The starting design was a nanobody modelled against a DUF433 domain-containing protein from Cyanophyceae. It sat on a mostly helical surface, with CDR3 reaching an adjoining loop.

Target sequence: MTLDNYFEFLAPNDIRIKGHRIGIETILHEYLFKAKTAEEIAQTYKTLTLEQIYATILYYLQNQESVNQYIENWLNWSHEQ

Starting nanobody: EVQLVESGGGQVETGGSLRLSCQASGSISSFDVMAWFRQRPGKEREFVATIIISSGVTTYGSSVKGRFTISRDNAKSTVYLQMNSLKPEDTAVYYCYALRPGSLSWGQGTQVTVSS

Predicted structure:
Amino acid sequence: MTLDNYFEFLAPNDIRIKGHRIGIETILHEYLFKAKTAEEIAQTYKTLTLEQIYATILYYLQNQESVNQYIENWLNWSHEQ
Amino acid sequence: EVQLVESGGGQVETGGSLRLSCQASGSISSFDVMAWFRQRPGKEREFVATIIISSGVTTYGSSVKGRFTISRDNAKSTVYLQMNSLKPEDTAVYYCYALRPGSLSWGQGTQVTVSS
């Protein structure tokens, strides 16, 4: 299974769930920082499937260094706004 | 809160096998995913294998697929990495990792050395 097929890589700082405007940073923030379960995230973002949410979590694990940097850059940007 | 302790590392010749264990201090059923990572000399930590605890679905890094197998024993609160057909490139410190909402845990690591 290729996880990349779940996402659209628009830019190095802009990775979205395919077919949606929702970026991986939104899902990972809910999961890692707000401690939301995949089921709770699906209730908040009703157009997303559990499969897409778990794919995002697995993508994070498989690409931890780059995704950690991605999330850090996103946090710095939002902090400056 | 949950501690992860790896064991089973050591020295082995090219083509050999090793089985790593990761013992959790509590039930592994509380985690969404458990995984193995490794850090080769002079390199960043890299993904090796994952297991989704509820379903048993596994994924592998391309360099180990077909040679390594991740598995779990819920009754023993343990995750395993069976490493077959080992190569010198597999020499690394191997880390156990556990993930649940809002919480991640790393083990201390266990050294695997594959000699030619």
């Amino acid at each position: 299974m290729t996880l990349d097929n779940y996402f659209e890589f628009l830019a190095p700082n802009d990775i979205r769930i395919k077919g949606h405007r929702i970026g991986i940073e939104t899902i990972l923030h809910e999961y890692l920082f707000k401690a939301k379960t995949a089921e709770e995230i699906a209730q908040t973002y009703k157009t997303l499937t559990l499969e897409q949410i778990y794919a995002t979590i697995l993508y994070y694990l498989q690409n931890q260094e780059s995704v950690n940097q991605y999330i850090e850059n996103w946090l710095n940007w939002s902090h400056e706004q | 809160e949950v501690q992860l302790v790896e064991s089973g590392g050591g020295q082995v010749e090219t083509g050999g096998s090793l089985r790593l264990s990761c013992q959790a201090s509590g039930s592994i059923s509380s985690f969404d995913v458990m995984a193995w990572f490794r850090q080769r000399p002079g390199k960043e930590r890299e993904f090796v294998a994952t297991i989704i605890i509820s379903s048993g679905v596994t994924t592998y890094g391309s360099s180990v697929k077909g040679r390594f197998t991740i598995s779990r024993d819920n009754a023993k609160s343990t995750v395993y990495l069976q490493m077959n057909s080992l190569k010198p490139e597999d020499t690394a410190v191997y880390y156990c990792y556990a993930l649940r909402p809002g919480s991640l845990s790393w083990g201390q690591g266990t050294q695997v050395t594959v000699s030619s």

Numbering is sequential along each chain, not by an antibody scheme. Binder Val33, Phe37, Tyr97 and Leu99 surrounded target Leu61, while binder Pro101 lay against target Tyr31 and the Ala35–Thr37 loop. Binder Asp32, Thr59 and Tyr97 hydrogen-bonded to target Tyr31, Gln62 and Gln64, respectively.

All structures and effects described here came from a model, and remain plausible but untested predictions. Each variant was compared with the baseline, the best design up to then.

## Variant 1

Binder Ile52 to Thr with Tyr97 to Phe was predicted to bind far worse. Ile52, in CDR2, had grazed target Leu58, while Tyr97, in CDR3, had packed on Leu61 and Gln64. Phenylalanine lacks the hydroxyl for hydrogen bonding to Gln64, but without a reliable pose the cause stayed uncertain.

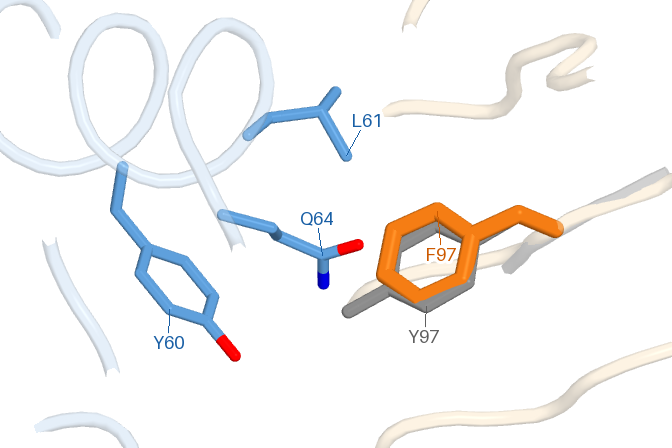
Tyr97 to Phe near target Leu61 and Gln64, with the old side chain gray, the new orange and the target blue. These views use one predicted model apiece and draw its polar contacts as dashes; the text counts only contacts that most of the models share.

## Variant 2

With binder Arg100 to Leu and Gly102 to Ile, both in CDR3, predicted binding was much weaker. Arg100 had only brushed target Tyr31, but Gly102 had formed a backbone-to-backbone hydrogen bond with it. No dependable pose emerged, perhaps because branched isoleucine cannot adopt glycine's backbone geometry.

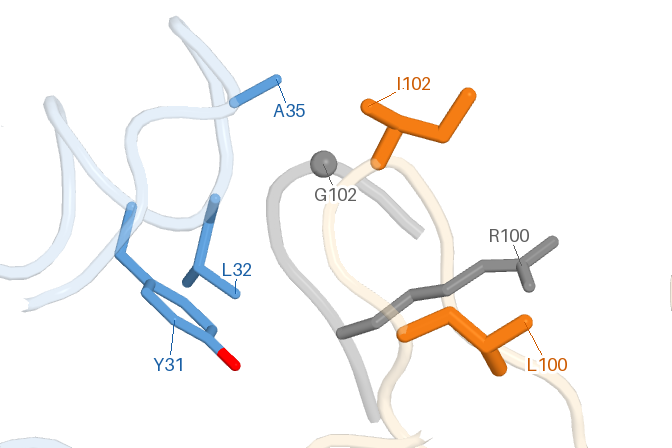
Gly102 to Ile and Arg100 to Leu, overlaid on the earlier pose near target Tyr31 and Ala35.

## Variant 3

Changing binder Tyr97 to Trp and Gly102 to Trp was computed to be highly unfavorable. The model could not place this variant confidently. Bulky indole rings may have crowded the former hydrogen-bonding sites at target Gln64 and Tyr31.

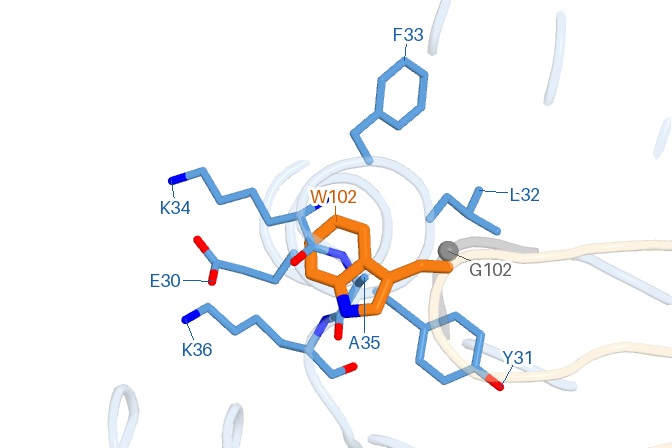
Gly102 to Trp, overlaid on the earlier pose beside target Glu30 through Lys36.

## Variant 4

Binder Val33 to Ile with Arg100 to Trp was predicted to bind better, and became the baseline. In CDR1, the longer isoleucine kept valine's packing on target Leu58 and Leu61 and also reached Ile57. Trp100, like arginine, only skimmed Tyr31. Binder Thr50 now met target Leu58, and binder Ile52 met target Tyr54. Broader hydrophobic coverage may have helped, though neither change was tested alone.

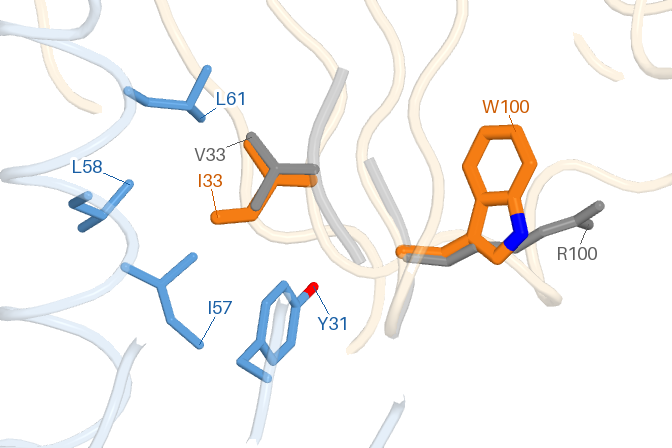
Val33 to Ile and Arg100 to Trp with target Tyr31, Ile57, Leu58 and Leu61.

## Variant 5

On the new baseline, binder Ile52 to Thr and Tyr97 to Phe again made predicted binding far weaker, with no trustworthy pose. Here Ile52 had packed on target Tyr54 and Tyr97 only on Leu61, so a lost Gln64 hydrogen bond could hardly explain both results.

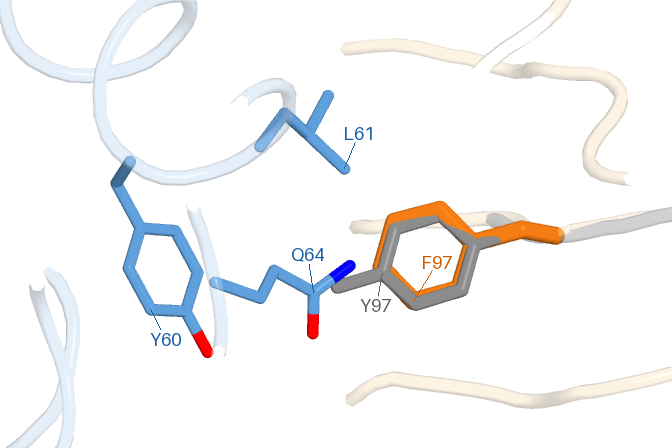
Tyr97 to Phe, overlaid on the earlier pose near target Leu61 and Gln64.

## Variant 6

Pairing binder Ile33 to Thr with Ile52 to Leu was computed to be very unfavorable. The pose became uncertain. Threonine plausibly suited the nonpolar patch of target Ile57, Leu58 and Leu61 poorly, while leucine altered the shape facing Tyr54.

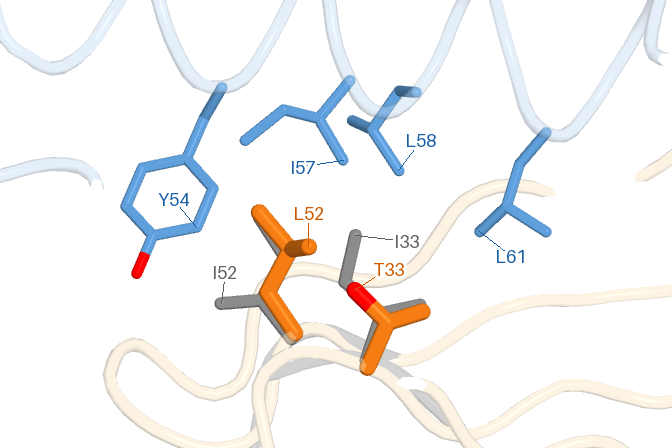
Ile33 to Thr and Ile52 to Leu, overlaid on the earlier pose by target Tyr54, Leu58 and Leu61.

## Variant 7

The variant carrying binder Ile52 to Gln and Leu104 to Ile was predicted to bind much worse. Leu104, in CDR3, had made no consistent contact, so the polar amide replacing isoleucine against target Tyr54 was the likelier cause. No firm pose confirmed this.

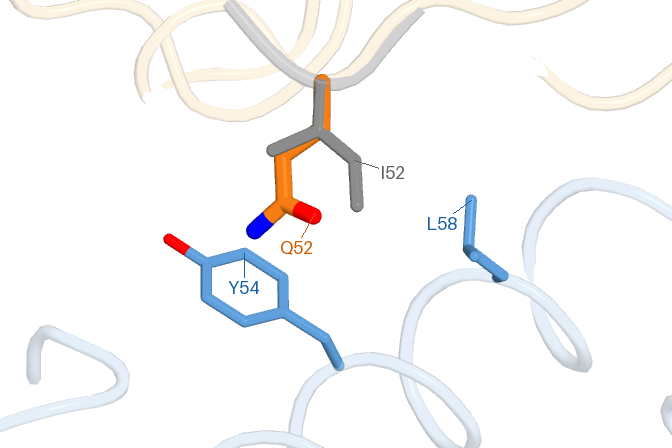
Ile52 to Gln, overlaid on the earlier pose near target Tyr54 and Leu58.

## Variant 8

Predicted binding was far weaker after binder Ile52 to Pro and Tyr97 to Glu. Proline lost the contact with target Tyr54. Glutamate hydrogen-bonded to Gln64 but gave up tyrosine's packing on Leu61, suggesting that a polar bond could not make up for the lost nonpolar contacts.

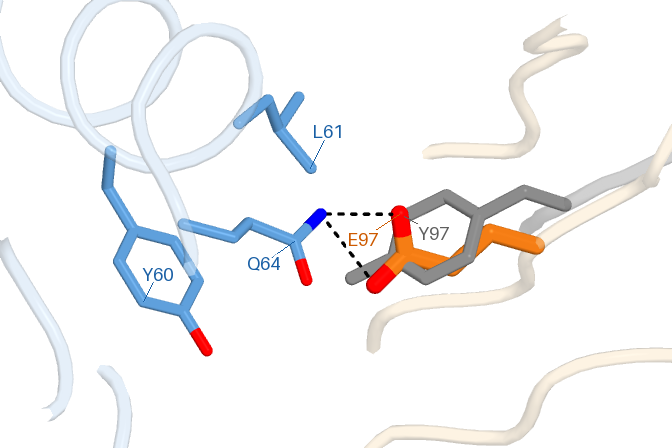
Tyr97 to Glu beside target Tyr60, Leu61 and Gln64.

## Variant 9

Binder Tyr97 to Met with Pro101 to Asp was computed to be strongly unfavorable, and left the placement unresolved. Methionine removed the ring on target Leu61. Aspartate put a charge where CDR3's rigid proline had fitted against target Tyr31, Ala35, Lys36 and Thr37.

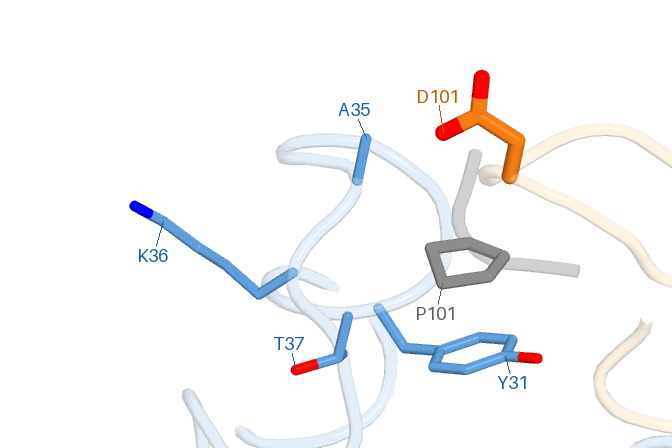
Pro101 to Asp, overlaid on the earlier pose by target Tyr31 and Ala35 through Thr37.

## Variant 10

With binder Trp100 to Arg and Pro101 to Arg, the nanobody was predicted to bind far worse. It had no convincing pose. The starting design had accommodated Arg100, on the fringe of target Tyr31, so suspicion fell more on losing proline beside the target loop.

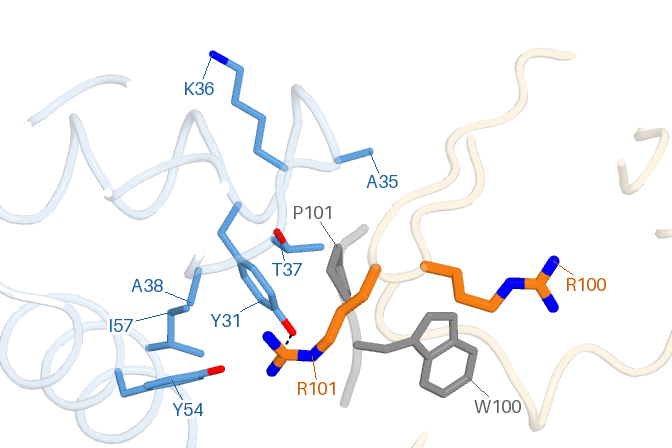
Pro101 to Arg and Trp100 to Arg near target Tyr31, Lys36 and Thr37.

## Variant 11

Predicted binding was stronger with binder Ser54 to Phe and Leu99 to Ile, and both were carried forward. In CDR3, Ile99 kept leucine's contact with target Tyr31 and exchanged Leu61 for Ile57 and Tyr60. In CDR2, serine had grazed target Tyr54, whereas phenylalanine made no stable contact.

Binder Asp32 gained packing and a hydrogen bond with target Tyr54, and binder Ala35 reached target Leu61. Isoleucine's branching close to the backbone may have reseated the interface, though the pair shared the credit.

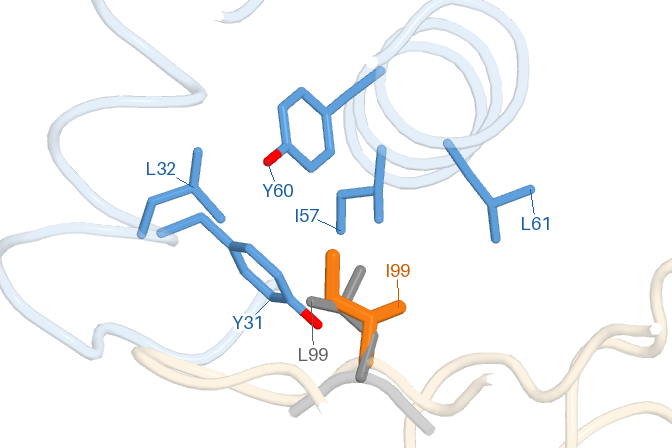
Leu99 to Ile among target Tyr31, Ile57, Tyr60 and Leu61.

## Variant 12

Combining binder Ile52 to Tyr and Tyr97 to His gave much weaker predicted binding. Position 52 shifted from target Tyr54 to Leu58. Histidine retained this baseline's Leu61 contact and Gln64 hydrogen bond but no longer packed on Gln64. These modest differences did not explain so large a drop.

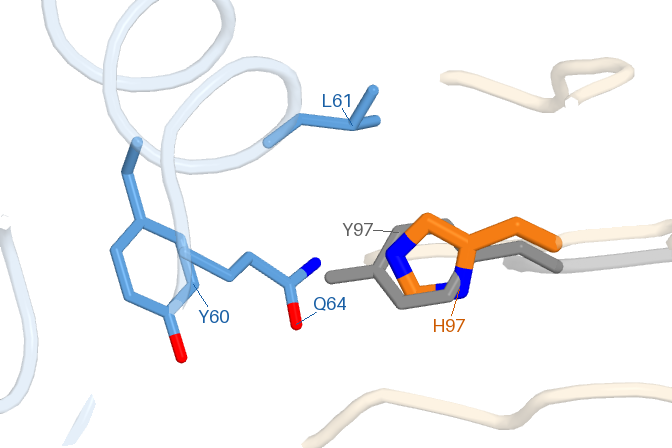
Tyr97 to His beside target Leu61 and Gln64.

## Variant 13

Binder Pro101 to Arg with Gly102 to Ala was predicted to bind much worse, and could not be positioned reliably. Proline restricts the backbone and glycine permits unusual angles, so replacing both may have distorted the turn that met target Tyr31 and its neighboring loop.

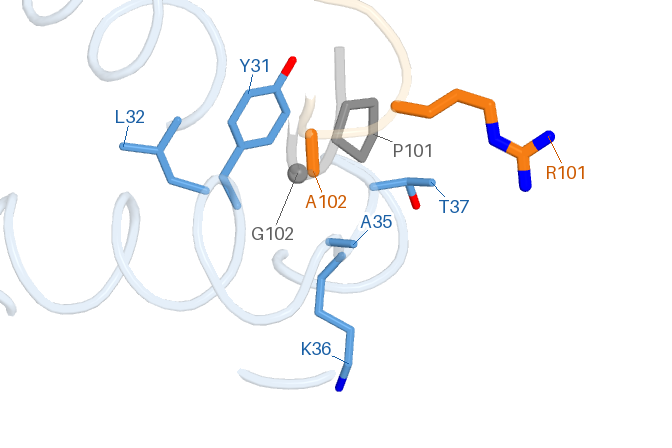
Pro101 to Arg and Gly102 to Ala, overlaid on the earlier pose near target Tyr31 and Lys36.

## Variant 14

Returning binder Ile33 to Val alongside Leu104 to Ser was computed to be favorable, and set a new baseline. Valine kept target Leu58 and Leu61 but released Ile57, so that extra reach was evidently dispensable. Leu104 had just touched target Tyr60 and Gln64, while serine made no lasting contact.

Binder Ile99 gained target Leu61 as binder Ala35, Phe37 and Thr50 lost it, and Phe37 moved onto Gln64. Smaller side chains may have eased the fit, but the contacts offered no clear explanation.

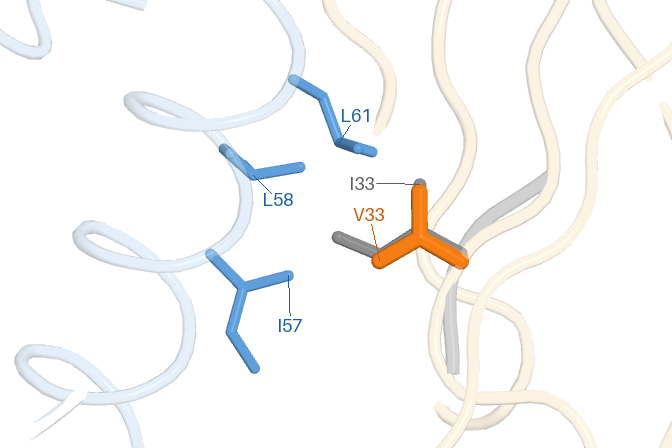
Ile33 to Val against target Ile57, Leu58 and Leu61.

## Variant 15

Binder Ile99 to Leu with Pro101 to Ala made predicted binding far weaker. Leucine kept target Tyr31 but lost Tyr60 and Leu61, and alanine kept proline's partners except Thr37. Binder Phe37 slid back from target Gln64 to Leu61. CDR3 appeared to have loosened against both helix and loop.

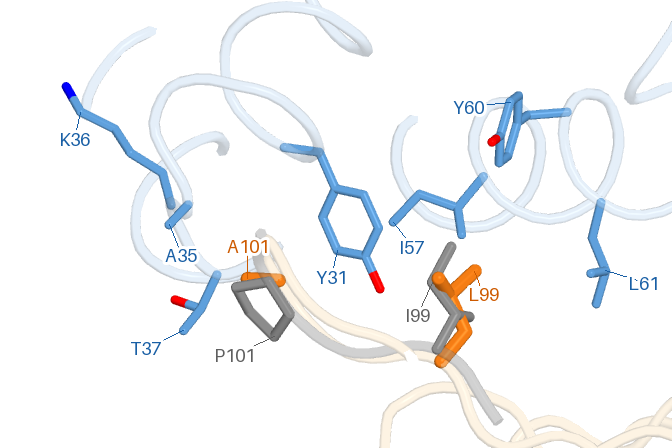
Pro101 to Ala and Ile99 to Leu near target Tyr31, Thr37, Tyr60 and Leu61.

## Variant 16

Introducing binder Asp32 to Trp and Ile99 to Tyr was computed to be very unfavorable. No credible pose remained. Tryptophan removed the CDR1 carboxylate that had hydrogen-bonded to target Tyr31 and Tyr54, and tyrosine may have overfilled isoleucine's space among Tyr31, Tyr60 and Leu61.

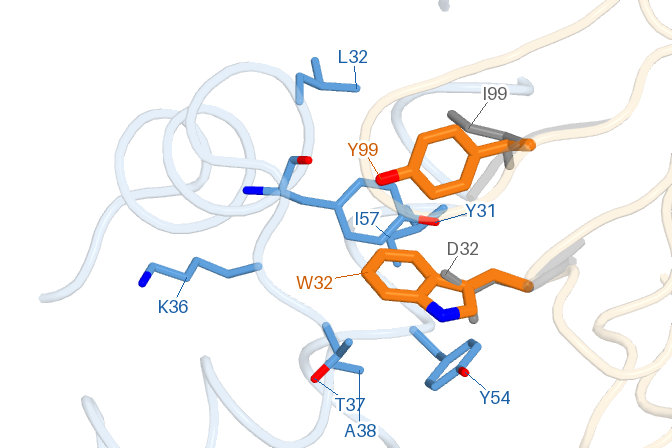
Ile99 to Tyr and Asp32 to Trp, overlaid on the earlier pose near target Tyr31 and Tyr54.

## Variant 17

After binder Ile52 to Trp and Pro101 to Gln, the design was predicted to bind far worse. Its placement was doubtful. Compact nonpolar residues had fitted target Tyr54 and Leu58 at one site and the Ala35–Thr37 loop at the other, and larger replacements probably matched less well.

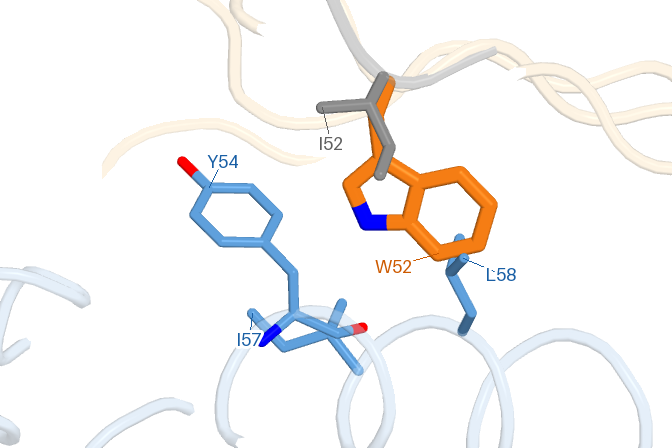
Ile52 to Trp, overlaid on the earlier pose by target Tyr54 and Leu58.

## Variant 18

Predicted binding was much weaker for binder Ile99 to Leu with Pro101 to Gly. Unlike its alanine counterpart, this variant lacked a well-defined pose. Glycine offered no side chain to target Tyr31 or the loop, and probably made CDR3 more flexible.

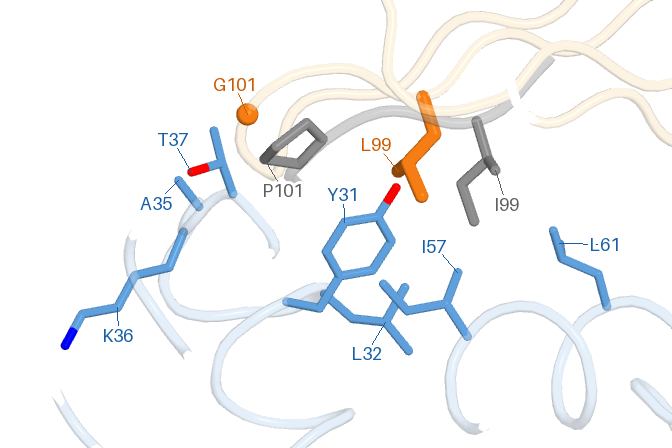
Ile99 to Leu and Pro101 to Gly near target Tyr31, Ala35 and Leu61.

## Variant 19

Binder Phe54 to Ile with Pro101 to Ile was computed to be highly unfavorable, again without a secure pose. In this baseline, Phe54 had packed on target Tyr54. Both replacements stayed hydrophobic, suggesting that ring shape mattered at one or both sites.

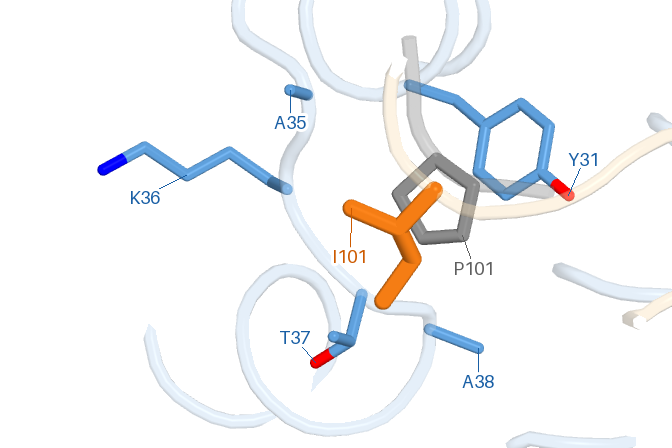
Pro101 to Ile, overlaid on the earlier pose by target Tyr31 and Ala35 through Thr37.

## What the predictions favored

Variant 14 was the best overall, with a confidently modelled interface and far stronger predicted binding than the start. It carried binder Phe54, Ile99, Trp100 and Ser104, with Val33 restored.

Final nanobody: EVQLVESGGGQVETGGSLRLSCQASGSISSFDVMAWFRQRPGKEREFVATIIIFSGVTTYGSSVKGRFTISRDNAKSTVYLQMNSLKPEDTAVYYCYAIWPGSSSWGQGTQVTVSS

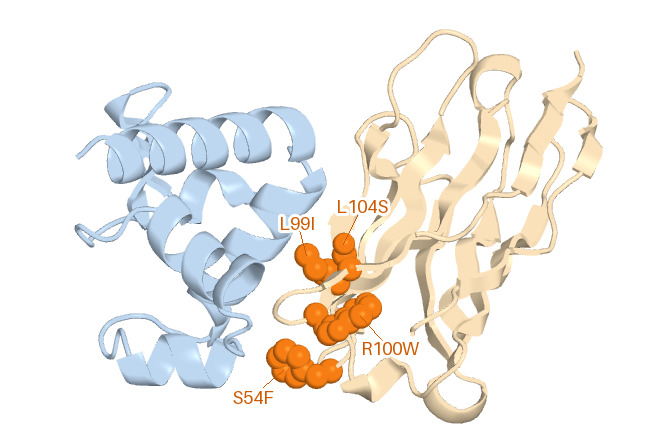
The final complex, with the target pale blue, the binder pale orange and side chains differing from the start as orange spheres.

The predictions favored compact hydrophobic side chains on the target's helical face: binder Val33 on Leu58 and Leu61, Ile52 on Tyr54 and Leu58, and Ile99 on Tyr31, Tyr60 and Leu61. Binder Tyr97 combined a ring against target Leu61 with a hydrogen bond to Gln64. Binder Asp32 supplied a hydrogen-bond acceptor for target Tyr31 and Tyr54, and binder Thr59 a polar partner for Gln62. Binder Pro101 fitted the target loop, while Gly102 bonded to Tyr31's backbone.

Peripheral binder positions 54, 100 and 104 had more latitude. Because changes came in pairs, individual preferences remained inferences. Still, the predictions argued against bulky or polar replacements in the hydrophobic center, and against replacing binder Ile52, Tyr97, Pro101 or Gly102.